The target is an ADP-ribosyltransferase, or possibly one domain of it. The site combines a helical surface with neighboring loops, and the binder is a 63-residue minibinder.

Target sequence: MAPRLFHGGVSGLRPGDLISPGHERSHHDGCPWCEARARGEAHQGVDGPSQRPERVYATPNRLYAKHYASLYGRGDLYRVEPVGDLERSTEDTIETWCAPALRVIAAVDRAVLLTPSERRRLLREWGDADRAAGVTAHG

Starting binder: MSELEKLLKELEEKKEELKEEINRMKKEAKEKGRSRYSAAIGEVIFEFVDVSYAYDKVKKLLQ

Here is the predicted structure of the unmutated complex.
């Protein structure tokens, strides 16, 4: 029984849609990540794909995925399944996986932002994950 | 310059400051072989999201 995986991303995807590297729905709308990558920089320092630009990312942590959806200016939260080989991310302390593509099973929430209580809960979970991974806060 | 234009400029400067801090933290983490997506970076990103929202709202008022 495989764990459920979530992806926070651009709004408007439907069941069956494919999430591909650099080809999320917003690409024809001036995708900020693709523009930053073309300039050789991370997208505004807020959210960029991992160091694996040929991969898309999913996590069993629904709140972490919701955080990423919020970075698209009220993006959507999706339950997804991987397409292609699934690998563990080494860039995230919260359990995260990457694959060549993801297929949308369902939109779980649309137009999301994290509430203050959700932010506090995420930071607690993230801090726990950081400690387990041996990561410490920098000043 | 109007009061709203002054506020917009201040918000823009704060946005750029936070963006630079996030990039510095990511670069440092990468150089030390640590995760680039830690809670410390996430906390600064929350502030960046809030300032960006305020910037967008003030910008709309000036239109």
């Amino acid at each position: 029984m495989a764990p459920r995986l979530f992806h926070g991303g651009v709004s408007g995807l439907r069941p069956g849609d494919l999430i591909s590297p650099g080809h999320e729905r917003s690409h024809h709308d001036g995708c900020p990540w693709c523009e930053a990558r073309a300039r050789g920089e991370a997208h505004q320092g807020v959210d960029g794909p991992s160091q694996r630009p040929e991969r898309v990312y999913a996590t069993p942590n629904r709140l972490y995925a919701k955080h990423y959806a919020s970075l698209y200016g009220r993006g959507d939260l999706y339950r997804v399944e991987p397409v292609g080989d699934l690998e563990r991310s080494t860039e995230d302390t919260i359990e995260t996986w990457c694959a060549p593509a993801l297929r949308v099973i369902a939109a779980v929430d649309r137009a999301v932002l994290l509430t203050p209580s959700e932010r506090r809960r995420l930071l607690r979970e993230w801090g726990d994950a950081d400690r387990a991974a041996g990561v410490t806060a920098h000043g | 310059m109007s009061e709203l234009e002054k506020l917009l400029k201040e918000l823009e400067e704060k946005k750029e400051e936070l963006k630079e801090e996030i990039n510095r933290m990511k670069k440092e983490a990468k150089e030390k072989g640590r995760s680039r997506y830690s809670a410390a970076i996430g906390e600064v990103i929350f502030e960046f999201v809030d300032v960006s929202y305020a910037y967008d709202k003030v910008k709309k008022l000036l239109q």

At the start, the loop between the binder's two helices meets target E91 and D92, while its second helix lies against target H67, R119, L123 and W126. All structures and outcomes here are computed predictions, not measurements. Every change is made in the binder, on the current lead, which is the best design so far.

## Mutant 1

Are K to G at position 26 and K to V at position 32 likely to make the binder stickier? No, predicted binding is about the same. In the first helix, K26 only grazes target V46 and G48, while K32 and both replacements have no lasting contact, so there seems little to lose. The start remains the current lead.

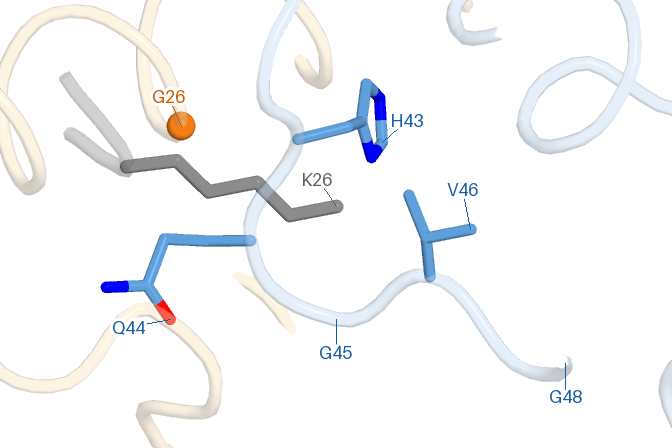
K to G at position 26 near target V46 and G48, with the old side chain gray, the new orange and target residues blue. In every panel, a dashed line is a polar contact in that particular model; the description keeps to bonds found in a majority of the models.

## Mutant 2

Tighter or looser predicted binding after R to Q at position 34? Tighter, the prediction says, and this becomes the current lead. The loop arginine brushes target T136 and H138, and glutamine brushes target G134. Such faint contacts do not explain the gain.

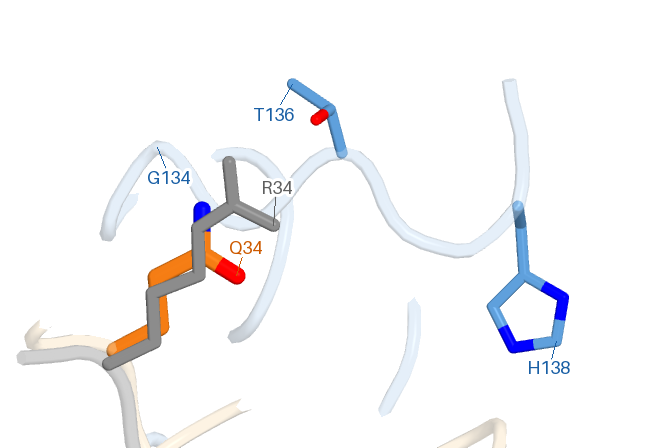
R to Q at position 34, with target G134, T136 and H138.

## Mutant 3

Would one anticipate a drop in predicted binding from K to F at position 26, A to E at position 39 and F to Y at position 46? Yes, a drop is predicted. F26 reaches target P49, but E39 gives up alanine's contacts with target W126 and D130. Y46 hydrogen-bonds to target H67 while losing target L122 and L123. Either loss could be responsible.

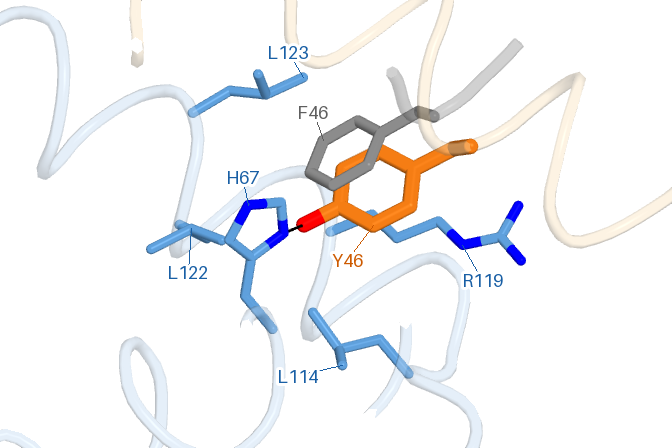
F to Y at position 46, with target H67, R119, L122 and L123.

## Mutant 4

How do R to Q at position 36, S to I at position 38 and A to L at position 39 affect affinity? The predicted effect is strongly negative. In the current lead, R36 forms a salt bridge with target E91 and A39 rests on target W126. The mutant cannot be placed reliably, so its contacts are unknown.

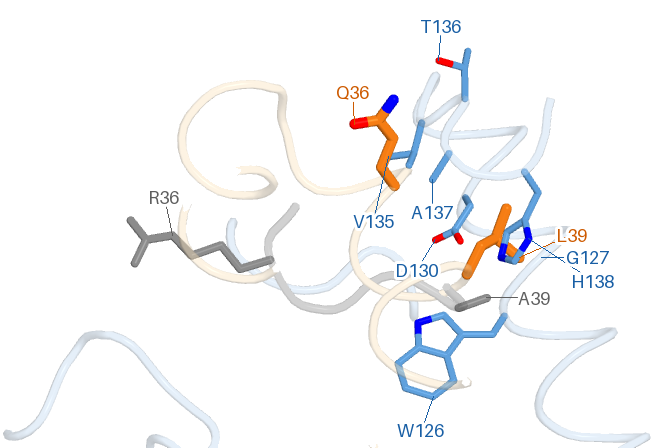
A to L at position 39 and R to Q at position 36, overlaid on the earlier pose, with target W126 and D130.

## Mutant 5

Consider R to K at position 36 and A to L at position 40. Worth it? Probably not; binding is predicted to fall. K36 keeps the backbone hydrogen bond to target E91 but loses the salt bridge and the contact with target Q51. L40 now touches target A137, apparently without compensating.

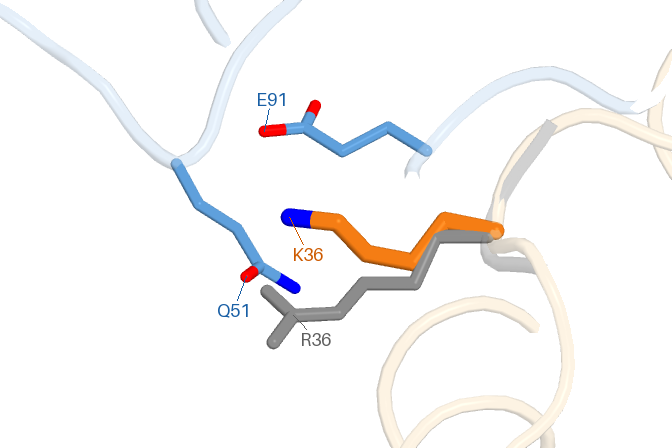
R to K at position 36, with target Q51 and E91.

## Mutant 6

Are A to M at position 40, F to K at position 46 and F to Y at position 48 deleterious to binding? Yes, severely so in the prediction, which yields no trustworthy arrangement. F46 normally nestles among target L114, L122 and L123. A charge there is a plausible cause, though not an isolated one.

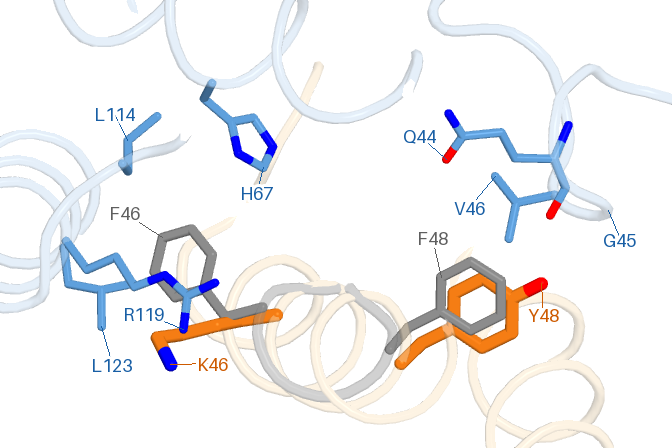
F to K at position 46 and F to Y at position 48, overlaid on the earlier pose, with target V46, H67 and L123.

## Mutant 7

Are G to S at position 42 and F to R at position 46 likely to make the binder stickier? No, it is predicted to be far less sticky, and its placement is uncertain. Position 46 again brings positive charge toward the target's leucines and R119. Serine might also crowd target W126, which glycine just skims.

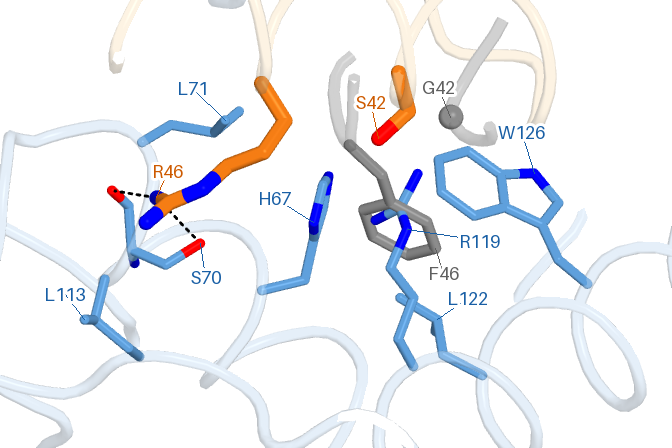
F to R at position 46 and G to S at position 42, with target H67, R119 and W126.

## Mutant 8

Tighter or looser after E to M at position 43 and D to E at position 50? Much looser, as modelled, with no dependable binding geometry. In the current lead, E43 lies against target L123 and D50 pairs with target R119. The longer glutamate may fit that salt bridge poorly, but either change could be at fault.

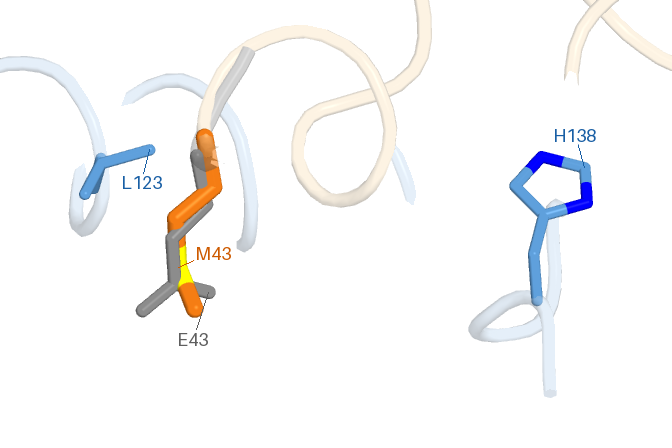
E to M at position 43, with target L123 and H138.

## Mutant 9

Would one anticipate a fall in predicted binding from S to I at position 38? No, comparable binding is predicted, and the change is not kept. Isoleucine presses on target D130 and V135, which serine hardly reaches, without evident benefit. This suggests that mutant 4 suffers from its other changes or their combination.

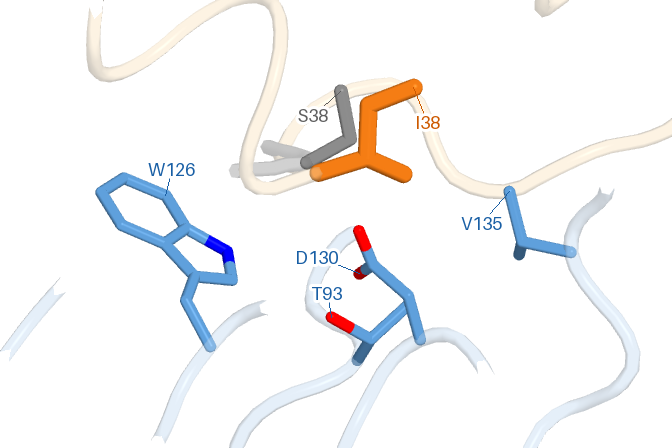
S to I at position 38, with target W126, D130 and V135.

## Mutant 10

Is the effect of Y to W at position 37 and A to M at position 39 positive, negative or null? Strongly negative for predicted affinity, leaving the binder's position unresolved. Tryptophan lacks the hydroxyl with which Y37 can bond to the backbone of target P49 and S50, and methionine may be too large beside target W126.

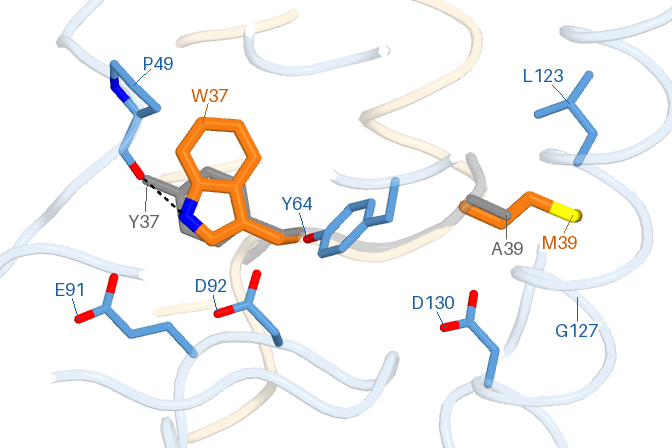
Y to W at position 37 and A to M at position 39, with target P49, E91, D92 and D130.

## Mutant 11

What about S to A at position 35, R to Y at position 36 and Y to R at position 37: worth it? Probably, yes. A gain in binding is predicted, and all three enter the current lead.

A35 trades a hydrogen bond to the target backbone for packing against target E91 and D92. Y36 hydrogen-bonds to target E91 in place of the old salt bridge, while R37 forms salt bridges with both acids. Shifting the positive charge one position along may suit this acidic loop, though the gain belongs to the set.

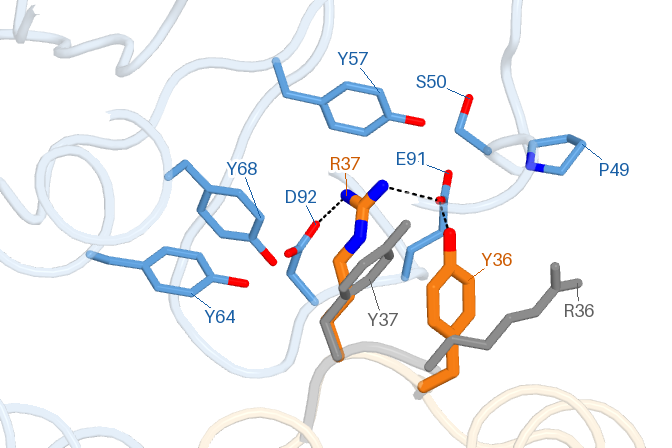
Y to R at position 37 and R to Y at position 36, with target Y64, E91 and D92.

## Mutant 12

Is A to Y at position 39 deleterious to binding? Yes, it is predicted to be. Tyrosine retains alanine's contacts with target W126 and D130 and adds target L123, so lost contacts are not the explanation. This spot early in the second helix may have little room for bulk.

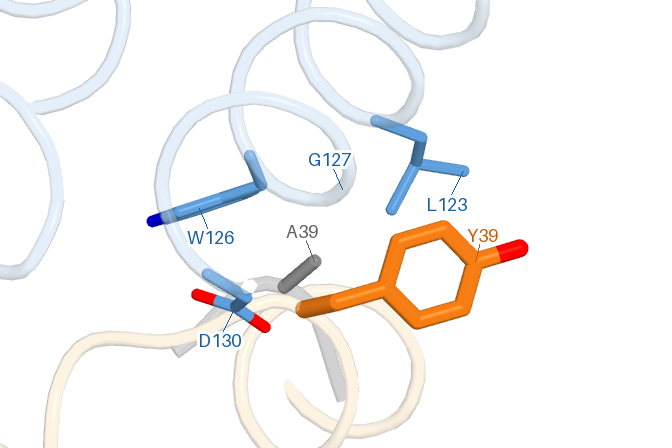
A to Y at position 39, with target L123, W126 and D130.

## Mutant 13

Are Q to S at position 34 and R to H at position 37 likely to make the binder stickier? No, it is expected to be less sticky. S34 loses glutamine's contact with target V135. H37 still touches target E91 and D92 but, being mostly uncharged, forms neither salt bridge. Both losses may matter.

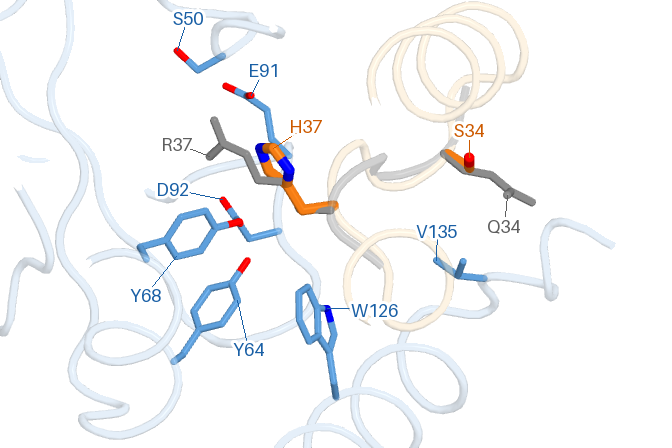
R to H at position 37 and Q to S at position 34, with target E91, D92 and V135.

## Mutant 14

Tighter or looser after F to L at position 46? Looser, by prediction. Leucine keeps target H67, R119 and L123 but no longer reaches target L122. The larger aromatic ring probably fills this hollow better.

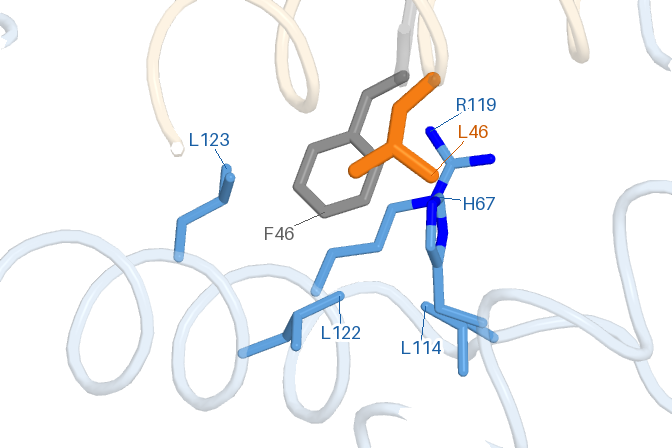
F to L at position 46, with target H67, R119, L122 and L123.

## Mutant 15

Would one anticipate a decline in predicted binding from Y to K at position 36 and F to Q at position 46? Yes, a decline is expected. K36 loses tyrosine's hydrogen bonds to target E91. Q46 gains hydrogen bonds to target H67, S70 and R119 but leaves target L122 and L123, a trade resembling that in mutant 3.

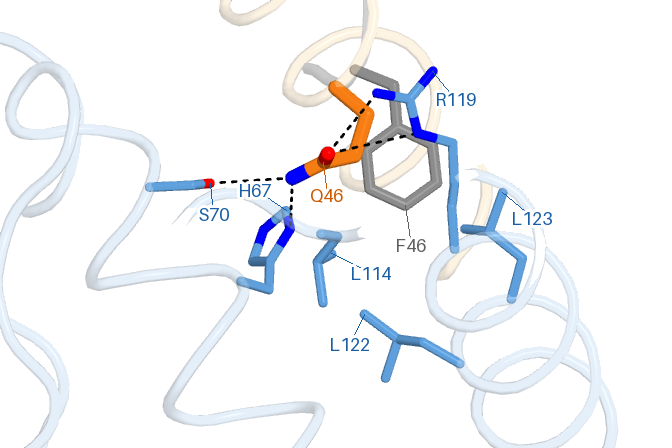
F to Q at position 46, with target H67, S70, R119 and L123.

## Mutant 16

Is the effect of E to R at position 43 and F to Y at position 48 positive, negative or null? Positive for computed affinity, and both join the current lead. R43 leans on target L123 as glutamate does. Y48 settles against target H43 and V46, where F48 has no persistent contact in the preceding lead. That added packing may help, but neither change is tested alone.

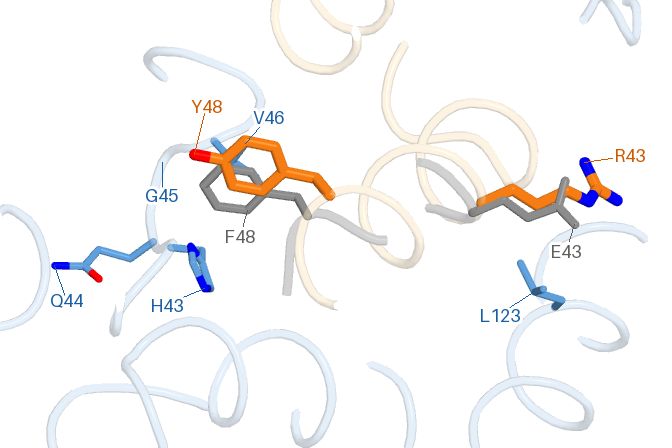
F to Y at position 48 and E to R at position 43, with target H43, V46 and L123.

## Mutant 17

Are A to V at position 39 and Y to A at position 48 worth making? Probably not; binding is predicted to fall. V39 touches more of the target, including L123 and G127, while A48 keeps target V46 but loses target H43. Added bulk at 39, the missing ring at 48, or both could account for it.

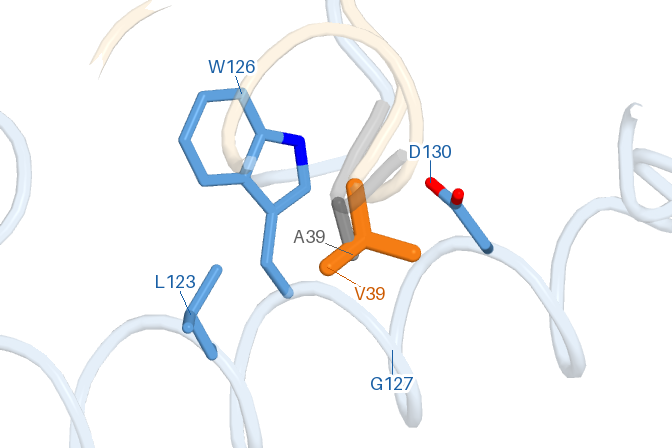
A to V at position 39, with target L123, W126, G127 and D130.

## Mutant 18

Is A to S at position 35 deleterious to binding? Yes, according to the prediction. Serine regains its hydrogen bond to the backbone of target E91, but alanine's packing on target E91 and D92 disappears, as does binder Y36's backbone bond to target E91. Alanine seems to seat the loop better.

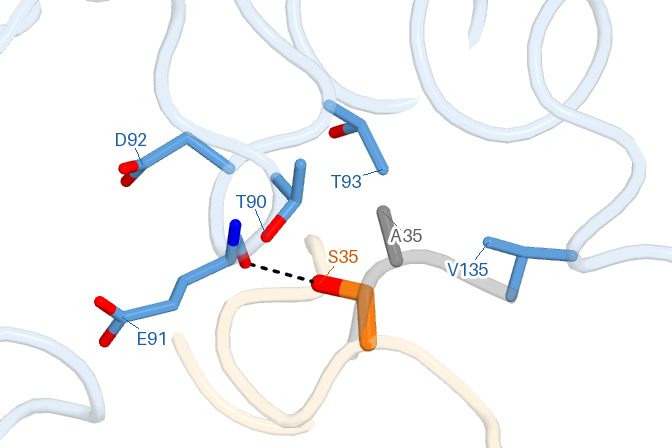
A to S at position 35, with target T90, E91 and D92.

## The final design and the target's preferences

Mutant 16 is the overall best, with a confidently modelled interface and far better predicted binding than the start. It carries Q34, A35, Y36, R37, R43 and Y48.

Final binder: MSELEKLLKELEEKKEELKEEINRMKKEAKEKGQAYRSAAIGRVIFEYVDVSYAYDKVKKLLQ

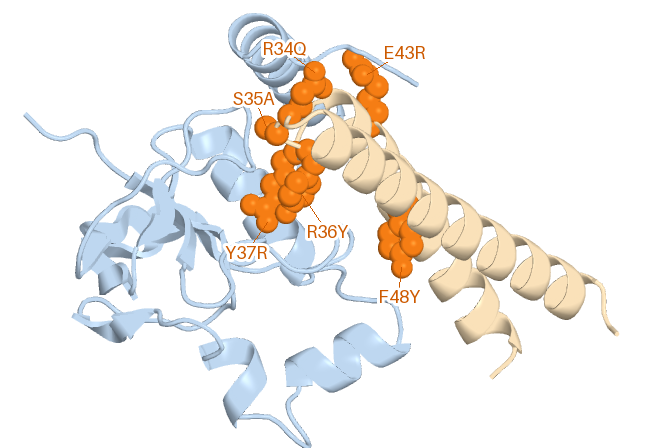
The final complex, with the target pale blue, the binder pale orange and side chains that differ from the start as orange spheres.

The predictions favor a binder loop fitted to target E91 and D92: alanine at 35 for packing, tyrosine at 36 for hydrogen bonding and arginine at 37 for salt bridges, which in the final design also reach target D47. Glutamine is preferred to arginine at 34, for unclear reasons.

On the second helix, they favor a small alanine at 39 against target W126 and phenylalanine at 46 among the target's H67, R119 and nearby leucines. Arginine at 43 on target L123, tyrosine at 48 on target H43 and V46, and aspartate at 50 opposite target R119 are supported only by combined changes.

The predictions argue against serine at 35, side chains larger than alanine at 39, and smaller, polar or charged replacements at 46, even when these offer new contacts.